# Nanobody substitutions against an L7Ae-like protein

The starting design was a nanobody (VHH) of 123 residues, and its predicted placement on the target was too uncertain to define an interface. That target was a ribosome-associated L7Ae-like protein from Clostridiaceae, of which the sequence used may represent a single domain. Nothing was measured experimentally: all structures and effects on binding were computational predictions.

Target sequence: MPEGDNQRVVGIKQTLKALKKYECKVVYIAKEADKHLVQPIIDLAESKAIEIVYMDTMKELGEFCRIDVGAAAALELK

Starting nanobody: QVQLVESGGGLVQAGGSLRLSCAASGFTSDPYYAGWYRQAPGKEREFVAAIYLIVGKTYYADSVKGRFTISRDNAKNTVYLQMNSLKPEDTAVYYCAVDDDDTDNYSGGLDYWGQGTQVTVSS

Predicted starting complex, target first:
Amino acid sequence: MPEGDNQRVVGIKQTLKALKKYECKVVYIAKEADKHLVQPIIDLAESKAIEIVYMDTMKELGEFCRIDVGAAAALELK
Amino acid sequence: QVQLVESGGGLVQAGGSLRLSCAASGFTSDPYYAGWYRQAPGKEREFVAAIYLIVGKTYYADSVKGRFTISRDNAKNTVYLQMNSLKPEDTAVYYCAVDDDDTDNYSGGLDYWGQGTQVTVSS
């Protein structure tokens, strides 16, 4: 039976917590996000060889995550 | 009630050192993030240093790398900024900011800020 639905985590805090705790498929980062706020996500994802996908704006990432606001980071679990 | 109190600022000659403290109280959950920002007259507030408590990692603005060190005393719920080799361009009001585990933040931004402590570096 395929695990076709990966759980998605949205937000800087939630993404960093999930990266530390779970097996993760991919991380999304908005390019316009504050570097110092997302850098620990980037560093941890790289250390675990998790793919990072960059989106141009926080609005685009928020729309991708189907929320009414912009998002700086998100993650899909395995 | 959440309170952040900065201390340790003052006047120091270039090349000198100061240690800033940020004492946090009134939180109902563990801190997720603590950071230092500064604002010089006529300039925007800028990032200085951060510690992400959940992963134990520290990050610095390029202008302070190698000179400043952020640290935390978990037992005292206090965050420190050790500032060495100070330069006149480090003159600013320094603010600590804390974000705890209870608040969701999709886009960034920090929930709690101190009132600031003045650091003045003379030539």

Residues are numbered sequentially along each chain, without an antibody numbering scheme. Every substitution was made in the binder, and each trial was built on and compared with the baseline, the best design up to that point.

## The binding loops

Trial 1 introduced G109W in CDR3, where the glycine had no assignable partner on the target. With this substitution, the predicted affinity stayed about where it was. The large indole ring left the placement unresolved, and the starting design remained the baseline.

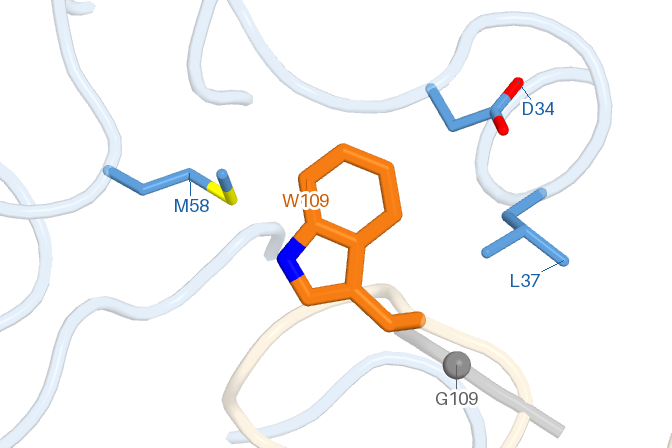
G109W is shown with target Asp34, Leu37 and Met58; in the close-ups, the old side chain is gray, the new one orange and the target's residues blue. Throughout, dashed lines are the polar contacts of just the one model drawn; the text follows the consensus of the predictions, so the two can differ.

Trial 2 combined D99S, N105D and Y106A at CDR3 positions whose contacts were likewise unknown. The variant was expected to roughly equal the baseline in binding. Moving a negative charge along the loop and removing an aromatic ring produced no definite interface, and the substitutions were dropped.

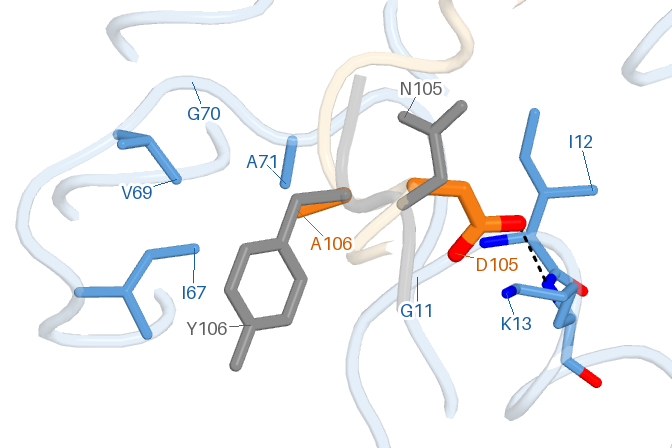
Y106A and N105D are shown with target residues including Gly11, Lys13, Ile67 and Val69.

Trial 3 made Y32D in CDR1 and S107D and G109D in CDR3, replacing residues without established contacts. In this binder, the added aspartates did not appreciably alter predicted binding. The extra negative charge gave no reliable docking arrangement and was not kept.

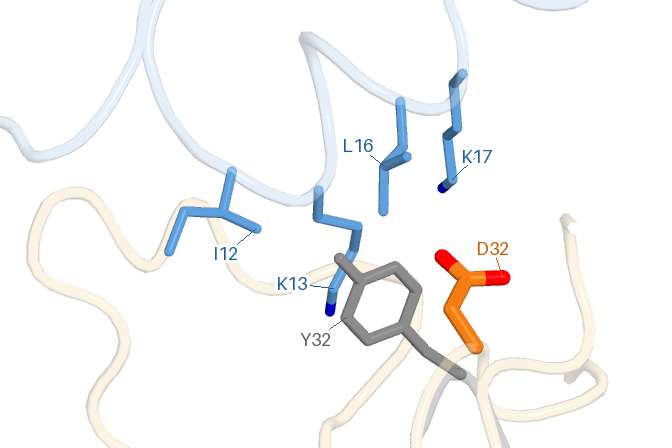
Y32D is shown with target Ile12, Lys13, Leu16 and Lys17.

Trial 4 enlarged two tyrosines of unknown placement, through Y32W in CDR1 and Y59W in CDR2. Here the substitutions kept modelled binding about steady. More aromatic surface did not settle the complex, and the baseline stood.

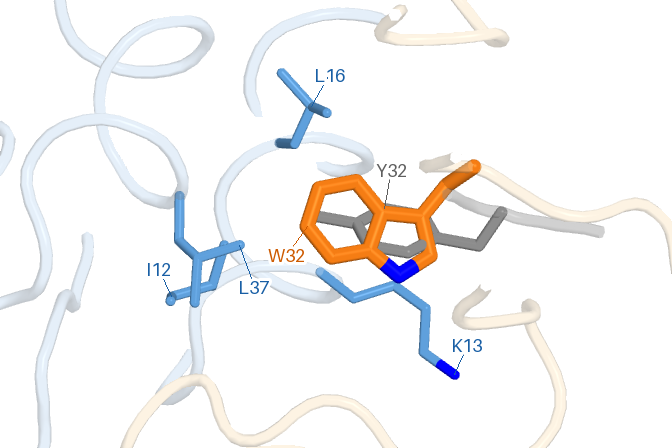
Y32W is shown with target Ile12, Lys13, Leu16 and Leu37.

Trial 5 applied D99E and D101G to CDR3 aspartates that had no identifiable partners. With one acid lengthened and the other removed, computed affinity was essentially unchanged. The variant's position was also uncertain, and it was set aside.

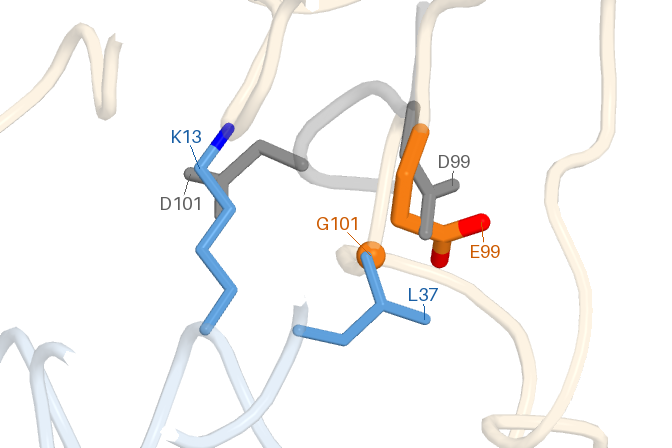
D101G and D99E are shown with target Lys13 and Leu37, with the old binder laid onto the new pose.

Trial 6 paired Y33F in CDR1 with D101T in CDR3, again at sites without defined contacts. The variant was expected to bind about as well as the baseline. Removing a hydroxyl and a charge yielded no interpretable interface, so neither change was retained.

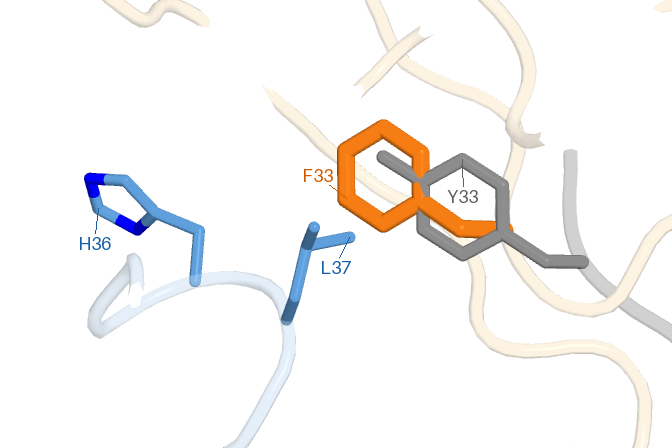
Y33F is shown with target His36 and Leu37.

## CDR2 and the loops beside it

Trial 7 brought together V55T in CDR2 and D101P and D111F in CDR3, none of whose original residues could be reliably located against the target. These substitutions reduced predicted binding and were discarded. A more polar position 55 or a proline-constrained CDR3 might have contributed, but there were no dependable contacts to test either idea.

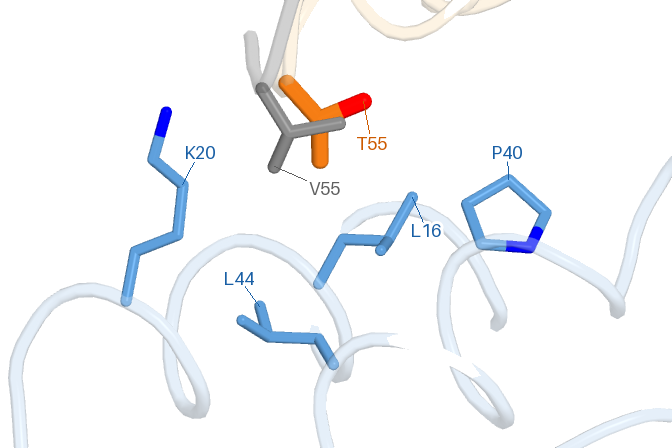
V55T is shown with target Leu16, Lys20, Pro40 and Leu44.

Trial 8 made Y32H and V55M, at CDR1 and CDR2 sites still lacking known partners. Here the pair lowered modelled binding and was rejected. The variant's placement was unresolved, leaving the decline unexplained.

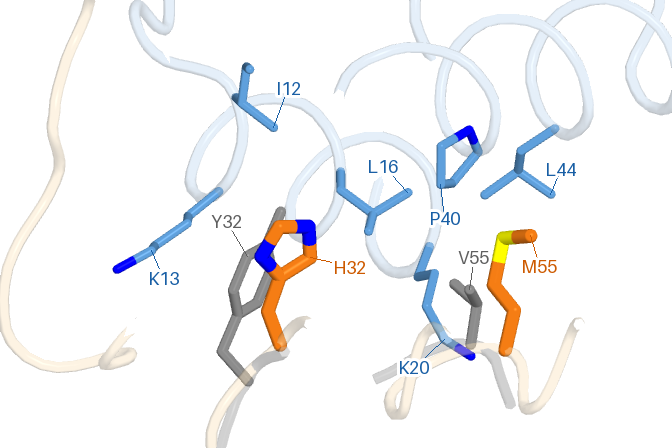
V55M and Y32H are shown with target residues including Lys13, Leu16, Lys20 and Pro40.

Trial 9 combined Y52Q and V55Y in CDR2 with G108D in CDR3, all at positions of undetermined contact. With these substitutions, predicted affinity fell, and the baseline was kept. No reliable interface emerged. Every variant that replaced Val55 had fared worse, suggesting a preference for its compact hydrophobic side chain, although each carried other changes.

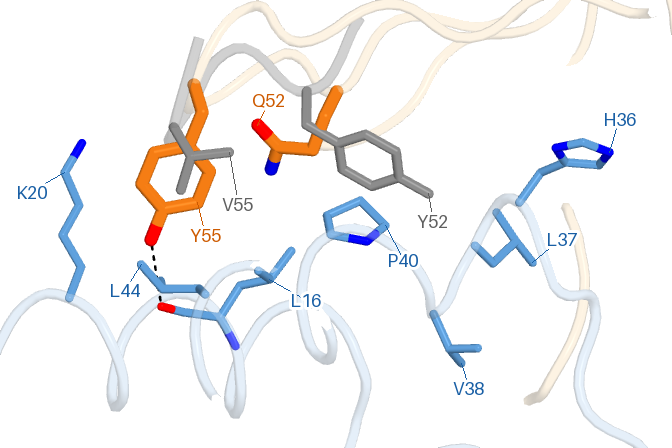
Y52Q and V55Y are shown with target residues including Leu16, Lys20, His36, Leu37 and Pro40.

## CDR3 and the aromatic residues of CDR1

Trial 10 introduced D100S and G108S at CDR3 sites with no established partners. The variant was expected to roughly match the baseline. The small polar serines left its orientation undecided and were not carried forward.

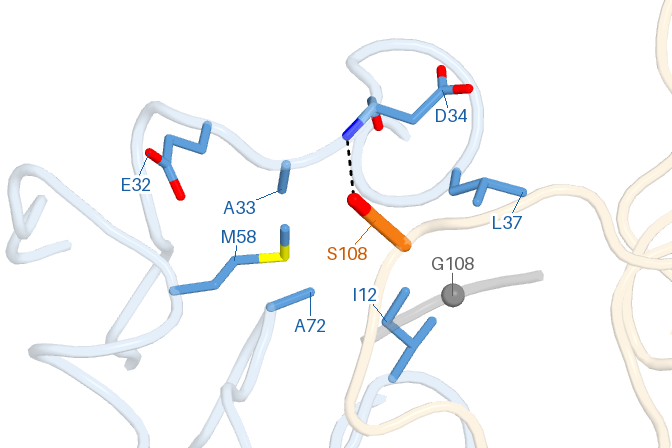
G108S is shown with target residues including Ile12, Asp34, Leu37 and Met58.

Trial 11 paired Y32F in CDR1 with S107E in CDR3, where neither the tyrosine nor the serine had defined contacts. In this binder, the pair boosted predicted binding, and the variant became the baseline. The nanobody now adopted a credible position, with Phe32 against Lys13 and Leu16 of a target helix and Glu107 against target Met58 and Gly70. A ring without a hydroxyl plausibly suited the leucine and the aliphatic stem of the lysine. Neither substitution was tested alone, however, so the gain could not be assigned to one.

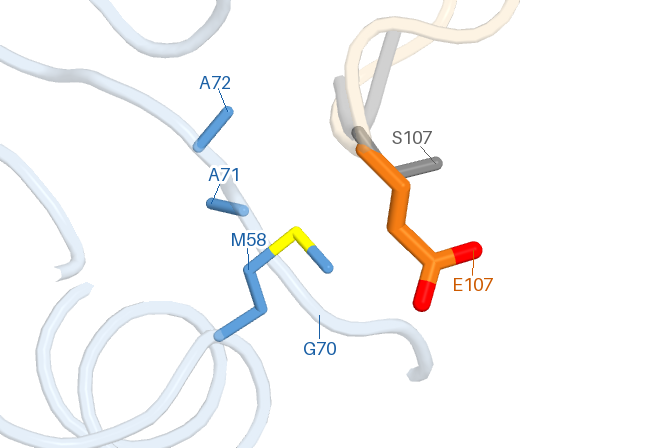
S107E is shown with target Met58, Gly70, Ala71 and Ala72.

Trial 12 made F32Y and Y33W in CDR1, where Phe32 lay against target Lys13 and Leu16 and Tyr33 against Leu37. Here the substitutions lowered computed binding and were dropped. The complex lost its defined arrangement. The restored hydroxyl may have been unwelcome on a nonpolar surface, or the tryptophan may have been too bulky beside Leu37.

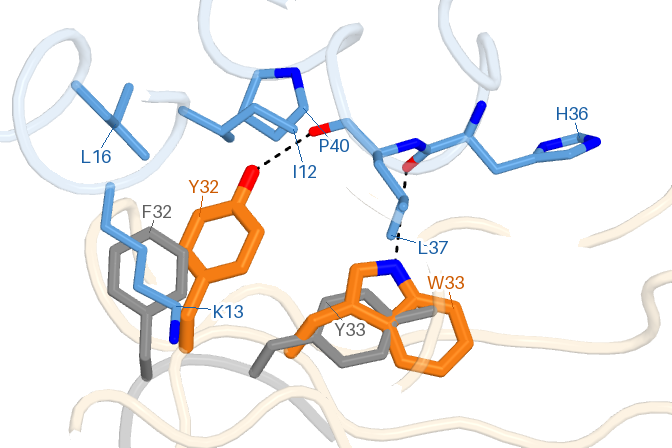
F32Y and Y33W are shown with target residues including Lys13, Leu16, His36 and Leu37.

## Position 52 and the acidic stretch of CDR3

Trial 13 tested Y52F alone in CDR2. Tyr52 had formed a hydrogen bond to the backbone of target His36 and rested against Pro40. With Y52F, the predicted affinity rose, and the variant became the baseline. Phe52 gave up the hydrogen bond, kept the Pro40 contact and also met Leu37. This helical patch appeared to reward nonpolar contact more than the polar bond, perhaps because burying a hydroxyl costs it its interactions with water.

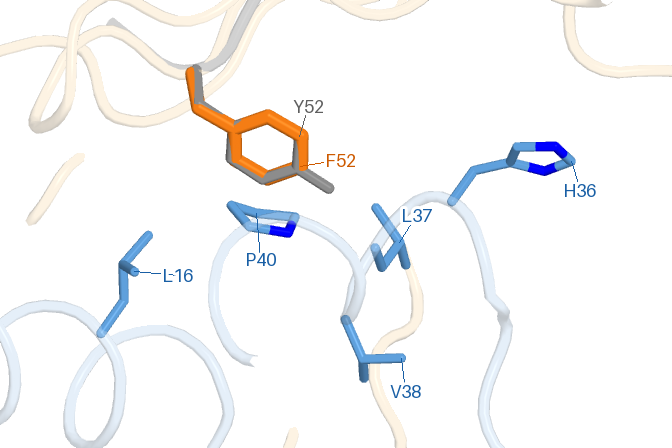
Y52F is shown with target Leu16, His36, Leu37, Val38 and Pro40.

Trial 14 combined L53V in CDR2 with D99E and D101M in CDR3. Leu53 had no persistent target contact, while Asp99 and Asp101 formed salt bridges with target Lys13 and Lys17, respectively. The variant was expected to about equal the baseline and was not adopted. Val53 made no lasting contact either. Glu99 kept the salt bridge and also lay along Lys13, whereas Met101 touched Lys17 without pairing with its charge. A gain at one lysine may have offset a loss at the other.

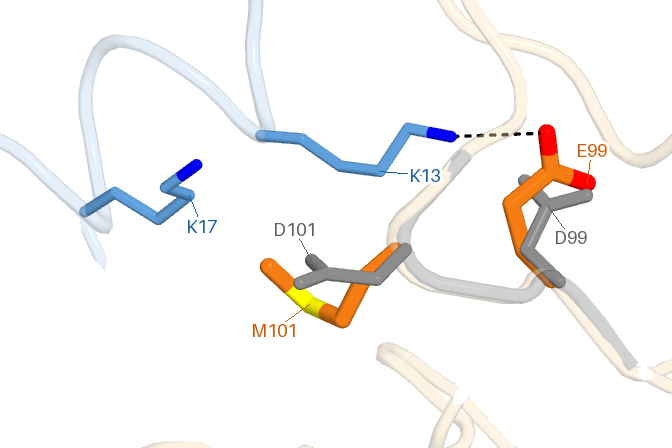
D101M and D99E are shown with target Lys13 and Lys17.

Trial 15 made F52H in CDR2 and D104E in CDR3. Phe52 had covered target Leu37 and Pro40, and Asp104 had rested against Gln14. In this binder, the pair sharply reduced predicted binding and was rejected. The nanobody could no longer be placed reliably. A polar imidazole would be a poor match for leucine and proline, consistent with the preference for phenylalanine over tyrosine, though the longer acid at 104 may have shared responsibility.

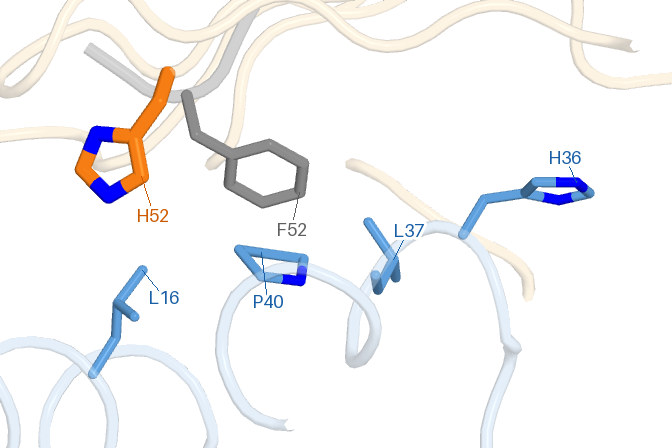
F52H is shown with target Leu16, His36, Leu37 and Pro40, with the variant laid onto the earlier design's pose.

## CDR3 opposite Ile12, Lys13 and Lys17

Trial 16 combined P31I in CDR1 with D99E and G108M in CDR3. Pro31 had no regular partner, Asp99 paired with target Lys13, and Gly108 only grazed Ile12, Leu37 and Ala72. Here the substitutions raised modelled binding, and all three entered the baseline. Ile31 made no persistent contact, Glu99 again added side-chain contact to its salt bridge, and Met108 settled against Ile12 and Leu37. The methionine plausibly filled hydrophobic space that glycine had left empty, although its effect was not isolated.

The interface also shifted elsewhere. The binder's framework Tyr37 gained a hydrogen bond to target His36, and Ile54 gained contact with Lys20. Meanwhile, Tyr106 lost a backbone hydrogen bond with target Ala72, and Glu107 left Met58 and Gly70.

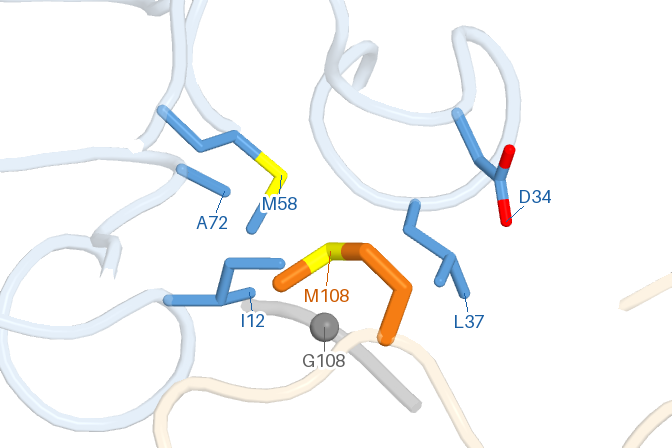
G108M is shown with target Ile12, Asp34, Leu37, Met58 and Ala72.

Trial 17 paired A34M in CDR1 with D101M in CDR3. Ala34 had no consistent target contact, while Asp101 now held target Lys17 through both a salt bridge and a hydrogen bond from its own backbone. With these substitutions, predicted affinity fell steeply, and the baseline stood. Met34 found no stable partner, and Met101 merely leaned on Lys17. Tyr106 regained its bond with target Ala72 and Glu107 its contact with Gly70, but these apparently did not compensate for the lost polar interactions or any strain from Met34.

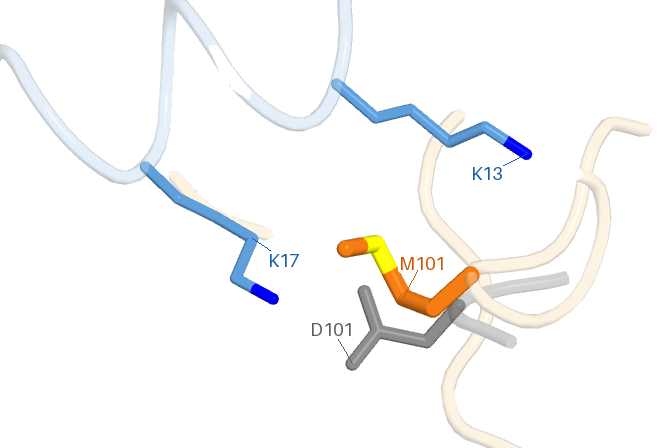
D101M is shown with target Lys13 and Lys17.

Trial 18 made D101M and D104P in CDR3. Asp101 was bonded to target Lys17 as before, and in this baseline Asp104 had no lasting contact. The variant was expected to fall far short of the baseline and was discarded. Met101 again offered only nonpolar contact, and Pro104 brushed target Gln14. New contacts of Phe32 with target Ile12 and Glu107 with Gly70 did not rescue it. The shared substitution pointed to the loss of Asp101, although proline could also have distorted the loop.

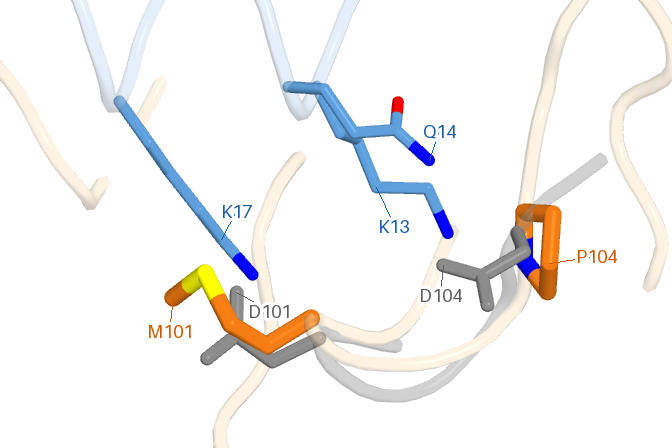
D101M and D104P are shown with target Lys13, Gln14 and Lys17.

Trial 19 combined A34M in CDR1, G56D in CDR2 and D101M in CDR3. Ala34 and Gly56 lacked steady partners, and Asp101 held target Lys17. In this binder, the substitutions reduced predicted binding and were not kept. Met101 lay against Lys13 and Lys17 without the aspartate's polar bonds, and Met34 and Asp56 made no sustained contact. Phe32 reached target Ile12, and Tyr106 touched Ala71 and bonded with Ala72, while Ile54 lost Lys20.

The decline was smaller than in trial 17, which differed only in lacking G56D, but the aspartate had no direct contact to explain this. D101M had accompanied no net loss in trial 14, so its cost probably depended on the accompanying substitutions or on the additional backbone bond present after trial 16.

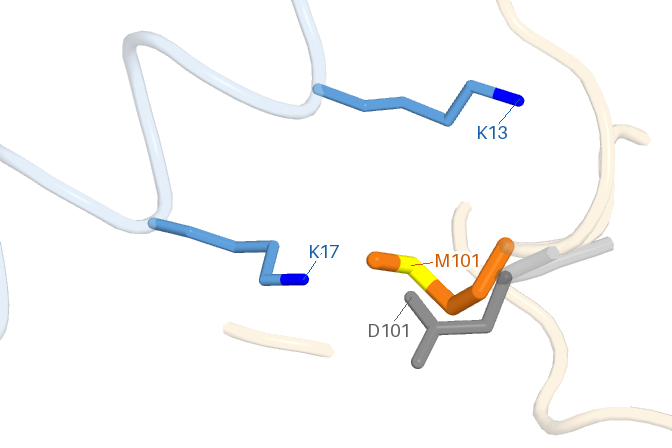
D101M is shown with target Lys13 and Lys17.

## The resulting interface

The best design overall came from trial 16 and carried P31I, Y32F, Y52F, D99E, S107E and G108M. It was predicted to bind far better than the starting nanobody, with moderate confidence in the modelled interface.

Final nanobody: QVQLVESGGGLVQAGGSLRLSCAASGFTSDIFYAGWYRQAPGKEREFVAAIFLIVGKTYYADSVKGRFTISRDNAKNTVYLQMNSLKPEDTAVYYCAVEDDDTDNYEMGLDYWGQGTQVTVSS

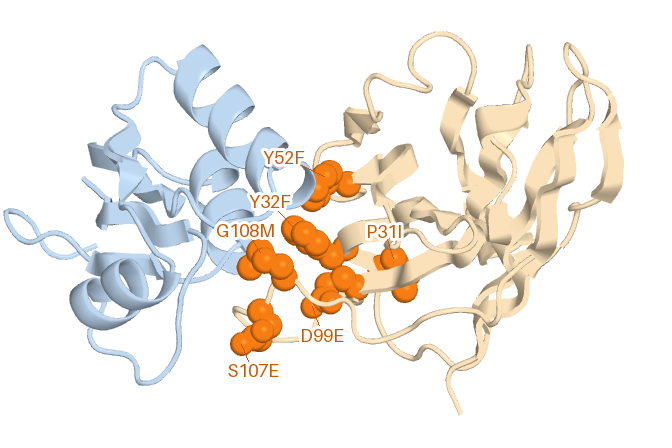
The whole final complex is shown with the target pale blue, the binder pale orange and the side chains that differ from the start as orange spheres.

The predictions favored hydrophobic side chains against the target's helices: Phe32 at Lys13 and Leu16, Phe52 at Leu37 and Pro40, and Met108 at Ile12 and Leu37. Only Phe52 was supported by a substitution made alone. The binder's Tyr33 also covered Leu37, while the aliphatic Ile54 and Val55 met Leu16 and Lys20. Around this core, framework Tyr37 and Phe47 engaged target His36, Tyr59 hydrogen-bonded to Asp43, and Tyr106 lay over Val10, Gly11, Ile67 and Val69.

They also favored acids opposite the target's lysines, with Glu99 at Lys13 and Asp101 at Lys17, supported by hydrogen bonds from the backbone of Asp100, Asp101 and Thr103. Ile31 and Glu107 had no persistent contacts in the final model and could not be regarded as requirements.

The changes to avoid, mostly inferred from combined substitutions, were more polar rings at 32 and 52, tryptophan at 33, replacement of Val55, and methionine in place of Asp101. Overall, the predictions favored a binder that covered the target's Ile12, Leu16, Leu37 and Pro40 with nonpolar side chains while keeping carboxylates paired with Lys13 and Lys17.